Side-chain replacements in a nanobody against a sulfurtransferase

The target is a sulfurtransferase from a Planctomycetaceae bacterium.

Target sequence: MTKWKRLTSTAGIAVLVLLGSGCGQNRFQQEVETEKVAVKLARHMAEGEYEVISTAELKVLLEKKPEMVLVDAMPYEASFRKQHISGAVQFLFPKGTMETWDSGETAGKSEEEYEALLGEDKDKLVVVYCGFTACGRSHNAALWARRKGYKNVKRYPGGIYAWKGMGLPTVAAE

Starting nanobody, numbered sequentially along the chain: EVQLVESGGGLVQAGGSLRLSCVASGITLEDSPIAWYRQPPGNERDWVATIYGLIAEYADSVKGRFTVSRDNAKNTLYLQMNSLEPEDTATYYCWDEDDDIWGQGTLVTVSS

Predicted complex (target, then binder):
Amino acid sequence: MTKWKRLTSTAGIAVLVLLGSGCGQNRFQQEVETEKVAVKLARHMAEGEYEVISTAELKVLLEKKPEMVLVDAMPYEASFRKQHISGAVQFLFPKGTMETWDSGETAGKSEEEYEALLGEDKDKLVVVYCGFTACGRSHNAALWARRKGYKNVKRYPGGIYAWKGMGLPTVAAE
Amino acid sequence: EVQLVESGGGLVQAGGSLRLSCVASGITLEDSPIAWYRQPPGNERDWVATIYGLIAEYADSVKGRFTVSRDNAKNTLYLQMNSLEPEDTATYYCWDEDDDIWGQGTLVTVSS
């Protein structure tokens, strides 16, 4: 009896009916939304002067176990404590671009504390991520790593969502 | 400051329908994963549905009866509840996952 739920993934049908105002339902209008995300990411990359890495690329990179720092820019209690990529260290950044350091947006932490988290070797690989591609927290994490002189900074825009979407495991903090 | 305010709860007969609203300020709902949860009397909060972008997911107990939608111009999330049953009686909350912010809730009572 309860097996009915298995294969009737009605979520997609119901969502499609109600999200359609006529303007957002066809592939041409969907392309406008894709463009919005892509343009924002490209502008962030130009502003922050960092590279980006895909889920597949990060997976391969972590398997090689290079000398690196992996930063999760999400809030601790709402996100990091419950799930993160194994080996990540947490440092909160705000979603909006932080043009000047504001410790009120970083859980009371300073630029110097971020620099200490990243370590003394400015040539070490730094990878930063947050929840999903539209999330601006990791843009800030990458931007400020570059501003503090770290030369090899990559942002992983897909974050936790894309990581889980490829079936990759997360861990919880204690 | 992020705030979420639910409304639209009330008393309804079994088999009836209600539409709940969640109005947001301090965030753009279009850019955030937002969920509906419900707390039945004397119980823990149960997940109901999540919307992110154009994708919605639903708990098995509400699939086919409940529909989540978003009006980006009004920065408002909706929960359309059809074919209501007495076990749907609960306080309904919206939750901003990214900021861990809950609304105050709206009570739905479904009578036999």

All structures and binding effects described here, however plausible, are computed rather than measured.

Trial 1. D98Y/D100S alters the binder's CDR3, where D98 forms salt bridges with target K95 and R137 and rests against F132, while D100 touches target A78. The pair is predicted to bind far worse, and the starting design remains the incumbent. No reliable pose emerges. Removing two acids near a basic patch may be responsible, but their effects cannot be separated.

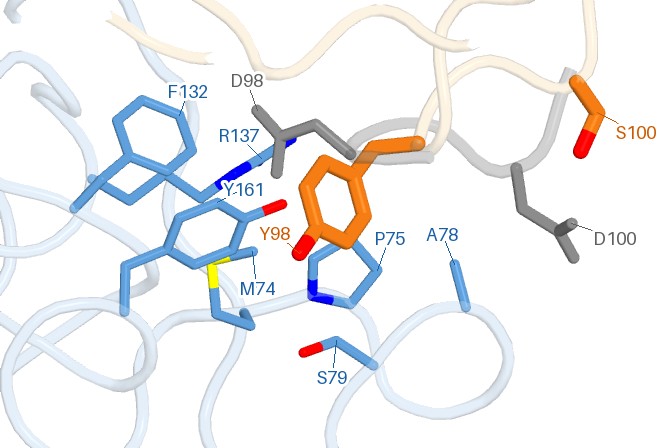
D98Y/D100S near target A78, F132 and R137, with old side chains gray, new ones orange and target residues blue. Each close-up shows one of several predicted models, with close polar atoms joined by dashes; some don't hold up in repeat predictions, and the text doesn't count them.

Trial 2. D31M/D98N replaces CDR1 residue D31, which grazes target K36 and F132, and D98, the partner of target K95 and R137. Predicted binding is reduced, and the incumbent stays. The variant cannot be placed with confidence. Asparagine keeps aspartate's shape without its charge, so lost salt bridges may contribute, as may the methionine.

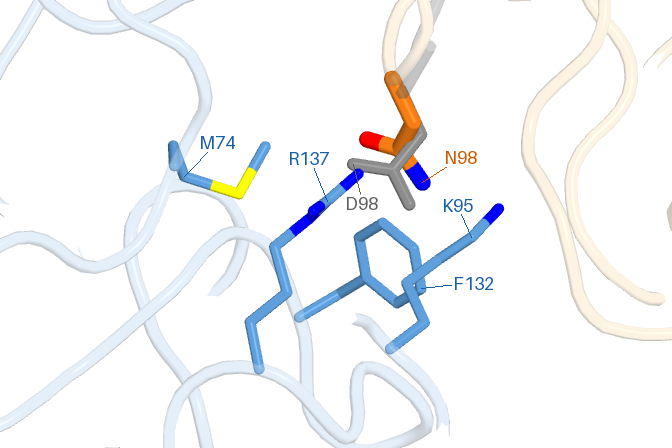
D98N overlaid on the earlier pose, near target K95, F132 and R137.

Trial 3. D100I puts a branched hydrocarbon in place of the CDR3 acid lying against target A78. It is computed to be unfavorable and is dropped. No dependable pose results, and the old contact alone does not explain the preference for aspartate.

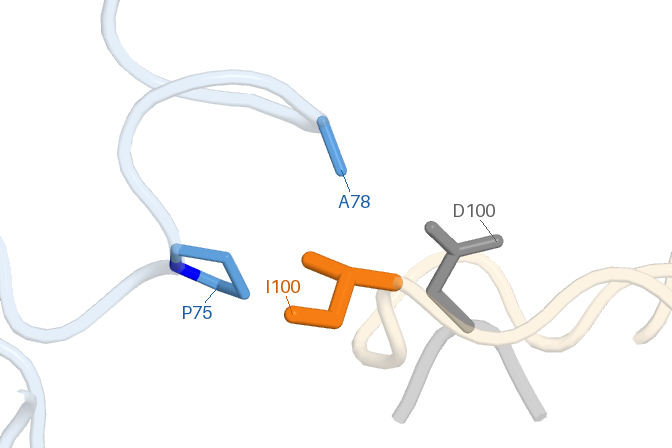
D100I beside target P75 and A78.

Trial 4. D31E/P33A changes two CDR1 residues: D31, at the fringe of target K36 and F132, and P33, which sits against target F132 and Y161. The pair is expected to enhance affinity and becomes the incumbent. In a shifted pose, E31 pairs with target K40 and touches A134, while A33 keeps the F132 contact. Binder D96 gains a salt bridge to target K95, and D98 meets target M74. Binder E30 loses target K36, and D100 leaves target A78. Glutamate's longer reach or the removal of a rigid proline could each help.

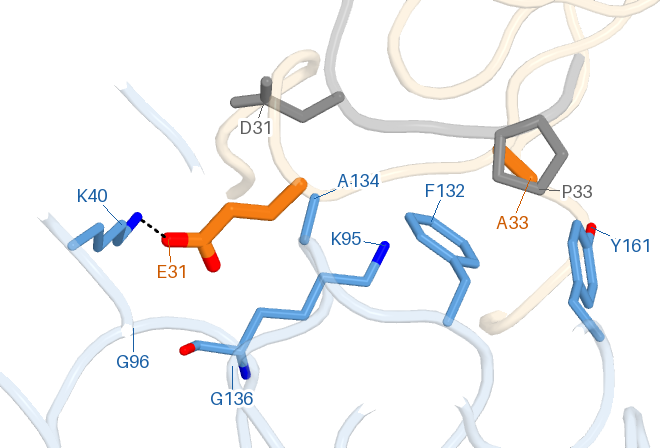
D31E/P33A among target K40, F132, A134 and Y161.

Trial 5. S32P replaces a CDR1 serine that hydrogen-bonds to target K95. It is predicted to diminish binding sharply and is not kept. No credible complex is obtained. Proline lacks both the hydroxyl and the backbone NH, and it may also distort the loop.

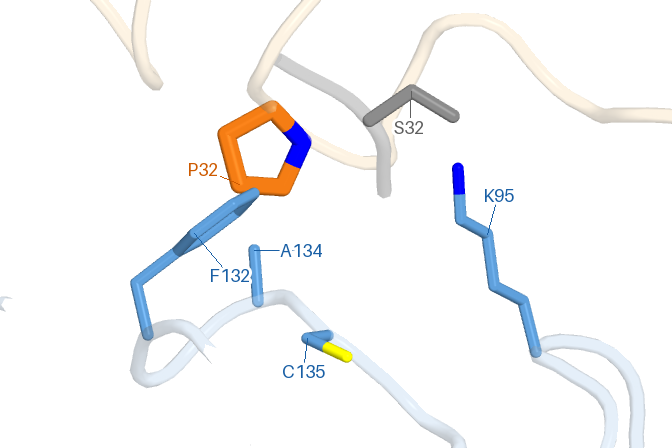
S32P overlaid on the earlier pose, near target K95 and F132.

Trial 6. D98E/D99K alters D98, now against target M74 and paired with K95, and D99, which bridges target K95 and R137. Predicted binding is greatly reduced, so the incumbent stands. The pose is uncertain. A lysine facing two positive side chains probably meets repulsion, although the longer acid at 98 may share the cost.

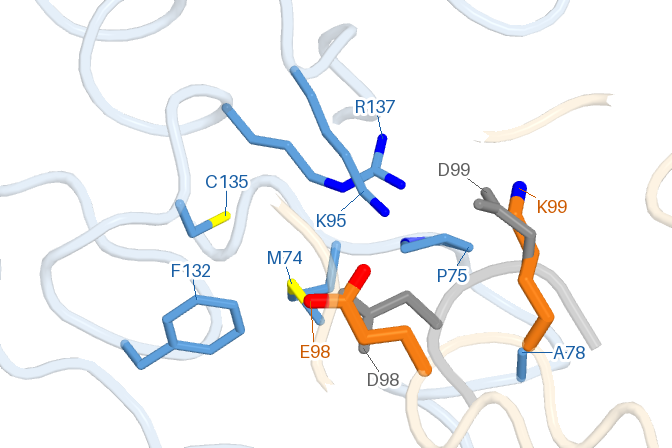
D98E/D99K near target M74, K95 and R137.

Trial 7. S32P/D99S removes the S32 hydrogen bond to target K95 and the D99 salt bridges to target K95 and R137. The combination is computed to be strongly unfavorable and is discarded. Again there is no trustworthy pose. Since S32P alone has a similar effect, this says little about serine at 99.

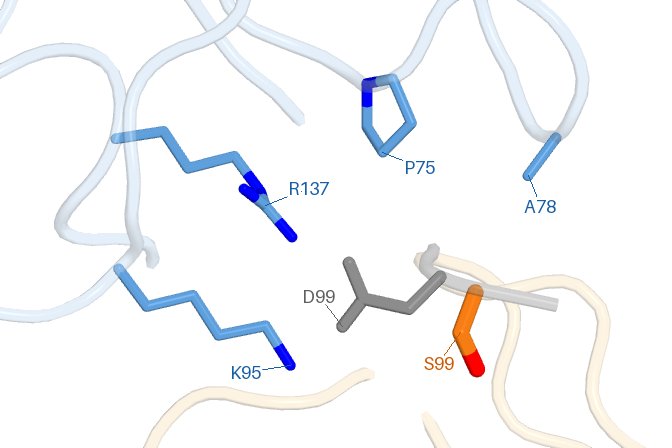
D99S near target K95 and R137.

Trial 8. E31A truncates the glutamate that pairs with target K40 and touches A134. Predicted binding is essentially unchanged, and the incumbent keeps E31. The pose shifts so that binder A31 and S32 both lie against target K95. Either the K40 salt bridge contributes little or the new packing compensates for it.

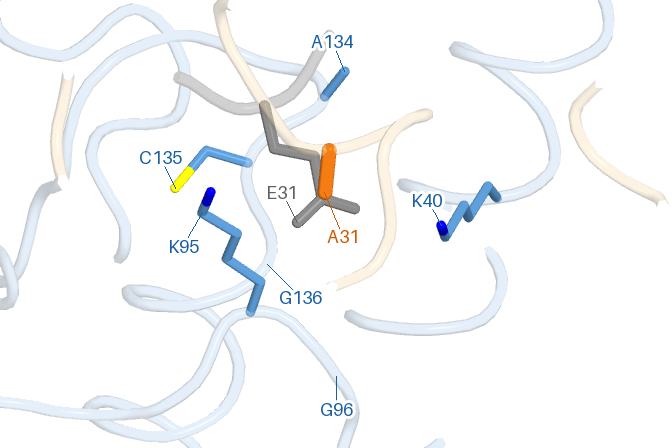
E31A near target K40, K95 and A134.

Trial 9. Y52D/D98G replaces CDR2 residue Y52, which rests on target F132 and Y161, and D98, which contacts target M74 and K95. This variant is expected to reduce affinity severely and is set aside. It has no convincing pose. A charge probably suits the aromatic patch poorly, and glycine leaves nothing to pack against M74, but neither effect is isolated.

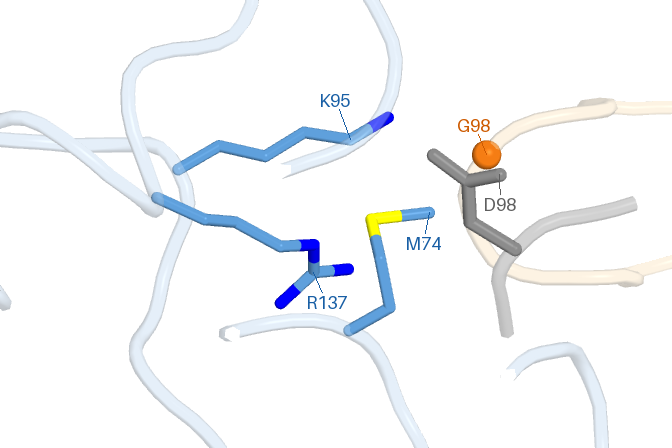
D98G near target M74, K95 and R137.

Trial 10. S32D offers an acid in place of the serine hydrogen-bonded to target K95. The variant is predicted to bind worse, leaving the incumbent in place. D32 does form a salt bridge with K95, but the pose moves. Binder E31 loses target A134, and D98 trades target M74 for F132, while E30 and D100 regain target K36 and A78. Another acid may crowd those already around K95, so the small neutral serine appears to fit better.

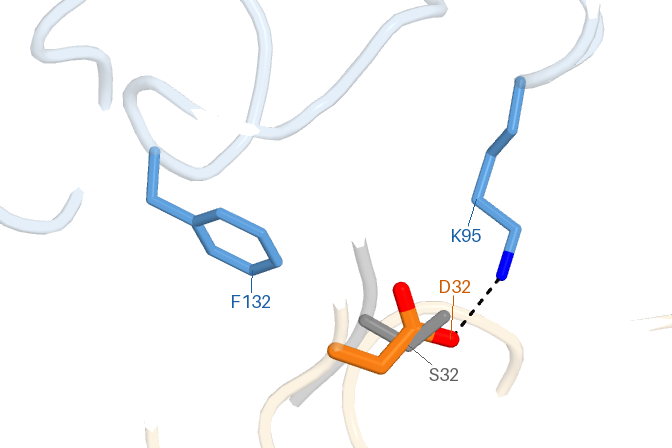
S32D beside target K95 and F132.

Trial 11. S32R/D98T changes two partners of target K95, the hydrogen-bonding S32 and the salt-bridging D98, which also touches target M74. The pair is predicted to diminish binding greatly and is not carried forward. No pose is well supported. A bulky cation beside K95 is a plausible cause, though threonine's share is unknown.

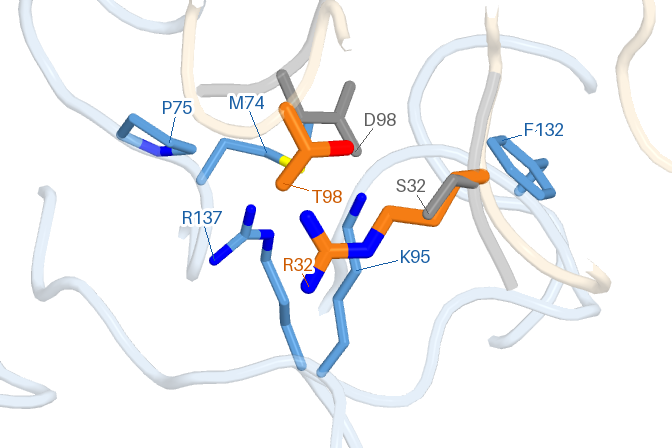
S32R/D98T overlaid on the earlier pose, near target M74, K95 and R137.

Trial 12. L54I exchanges isomers at a CDR2 position that leans on target helix residue E33. Predicted binding is improved, and the variant becomes the incumbent. I54 keeps that contact, and binder E31 gains a hydrogen bond to the backbone of target G96. Branching closer to the backbone may seat the loop better, although the local contacts show no clear reason.

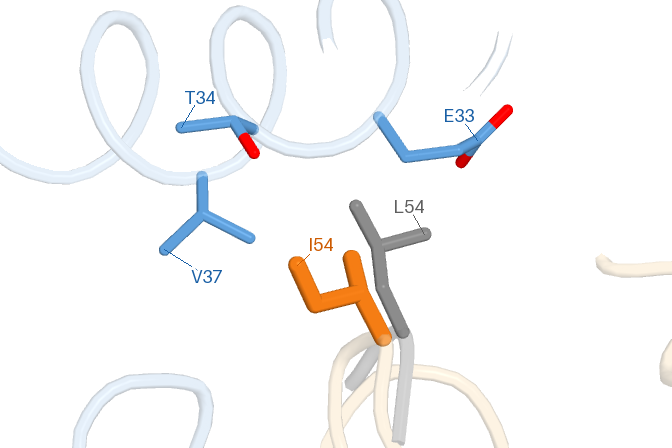
L54I near target E33, T34 and V37, with the earlier binder overlaid on the new pose.

Trial 13. Y52H/D98Y replaces Y52, against target F132 and Y161, and D98, which at this stage touches target M74 and pairs with K95 and R137. The pair is predicted to boost binding and is adopted. H52 retains both aromatic contacts, while Y98 packs against target M74, S79 and Y161 and hydrogen-bonds to Y161. As the pose shifts, binder E30 pairs with target K40, and E97 loses its hydrogen bond to target Y161. An acid at 98 is thus dispensable here. D98Y also appears in trial 1, whose opposite outcome may reflect D100S or the different background.

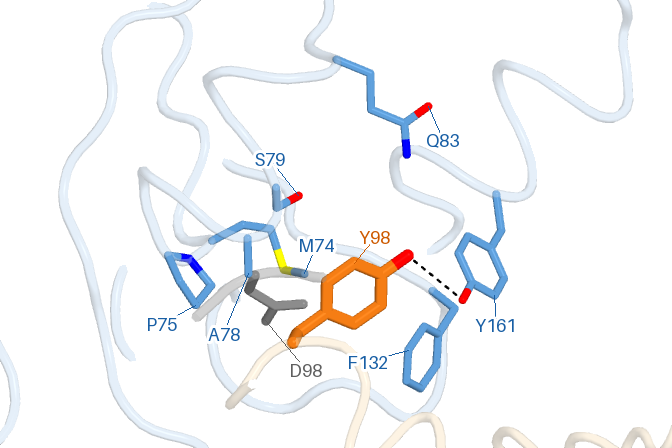
D98Y among target M74, S79 and Y161.

Trial 14. D99F substitutes an aromatic ring for the acid bridging target K95 and R137. It is computed to be highly unfavorable, and D99 is retained. The complex cannot be modelled reliably. As a single replacement, it gives the clearest indication that this basic site needs a compact negative partner.

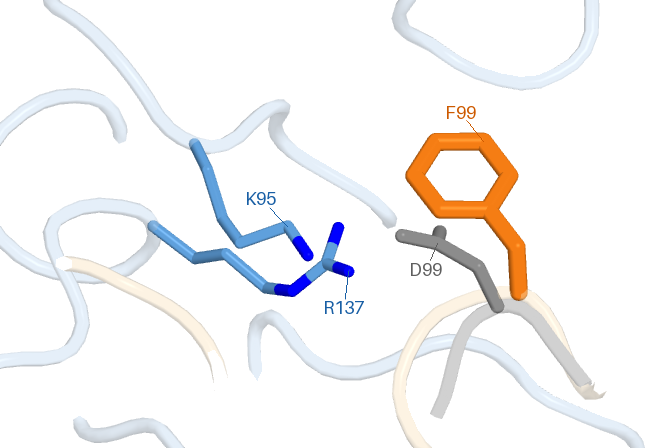
D99F overlaid on the earlier pose, near target K95 and R137.

Trial 15. I27D/Y98V alters CDR1 residue I27, which only brushes target K95, and Y98, which contacts target M74, S79 and Y161. The variant is predicted to bind better and takes over as the incumbent. D27 lies against K95 and forms a salt bridge with it, while V98 keeps only M74. In the adjusted pose, binder A33 touches target Y161, E97 recovers its hydrogen bond to that residue, and D100 returns to target A78. Both the added charge and the room freed by valine could contribute.

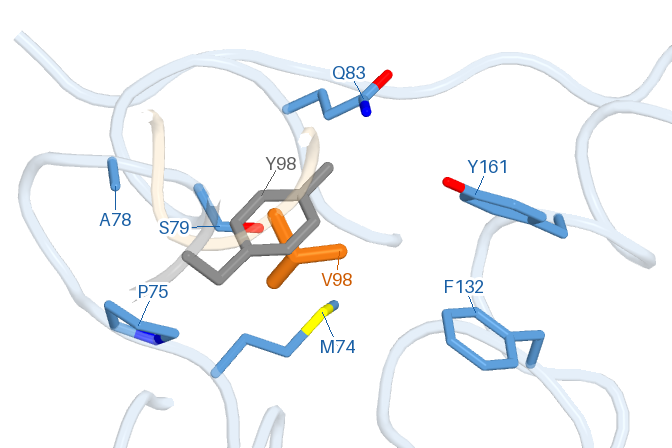
Y98V near target M74, S79 and Y161.

Trial 16. A33V/D100Y enlarges A33, which sits against target F132 and Y161, and D100, which touches target A78 and now pairs with K82. Predicted binding is much reduced, and the incumbent is retained. No confident placement is found. Crowding at the aromatic patch and loss of the K82 salt bridge are both possible causes.

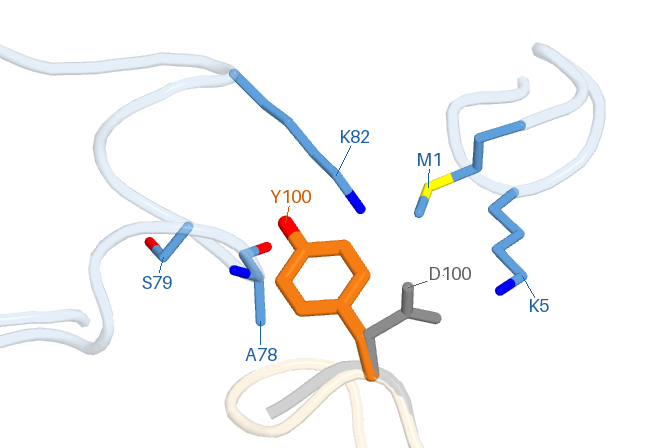
D100Y overlaid on the earlier pose, near target A78, S79 and K82.

The best design overall comes from trial 15 and carries I27D/D31E/P33A/Y52H/L54I/D98V. It is predicted to bind far better than the start, with a confidently modelled interface.

Final sequence: EVQLVESGGGLVQAGGSLRLSCVASGDTLEESAIAWYRQPPGNERDWVATIHGIIAEYADSVKGRFTVSRDNAKNTLYLQMNSLEPEDTATYYCWDEVDDIWGQGTLVTVSS

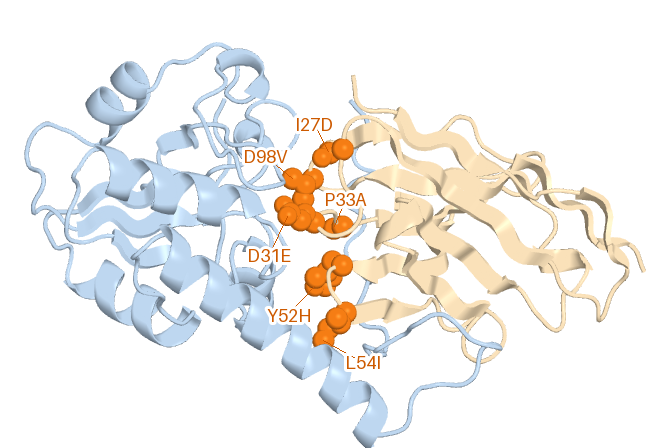
The final complex, with the target pale blue, the binder pale orange and side chains that differ from the start as orange spheres.

The predictions favor a binder that meets this target's basic residues with well-placed acids. Binder D99 bridges target K95 and R137, D27 and D96 also engage K95, and D100 pairs with target K82. Binder E30 and E31 face target K40, although alanine serves about as well at 31. Position 32 favors a small neutral hydrogen-bonding residue, even over an acid that reaches K95.

At target F132 and Y161, the favored arrangement is a small side chain at binder position 33, a ring at 52 and a hydrogen bond from E97 to Y161. Isoleucine at 54 covers target E33 and V37. Position 98 can be nonpolar, with valine against target M74, although that choice is tested only together with I27D.

The predictions argue against proline or aspartate at binder position 32 and against hydrophobic replacements for D99 or D100. Positive charge near target K95 and R137 also looks unfavorable, on the weaker evidence of paired replacements.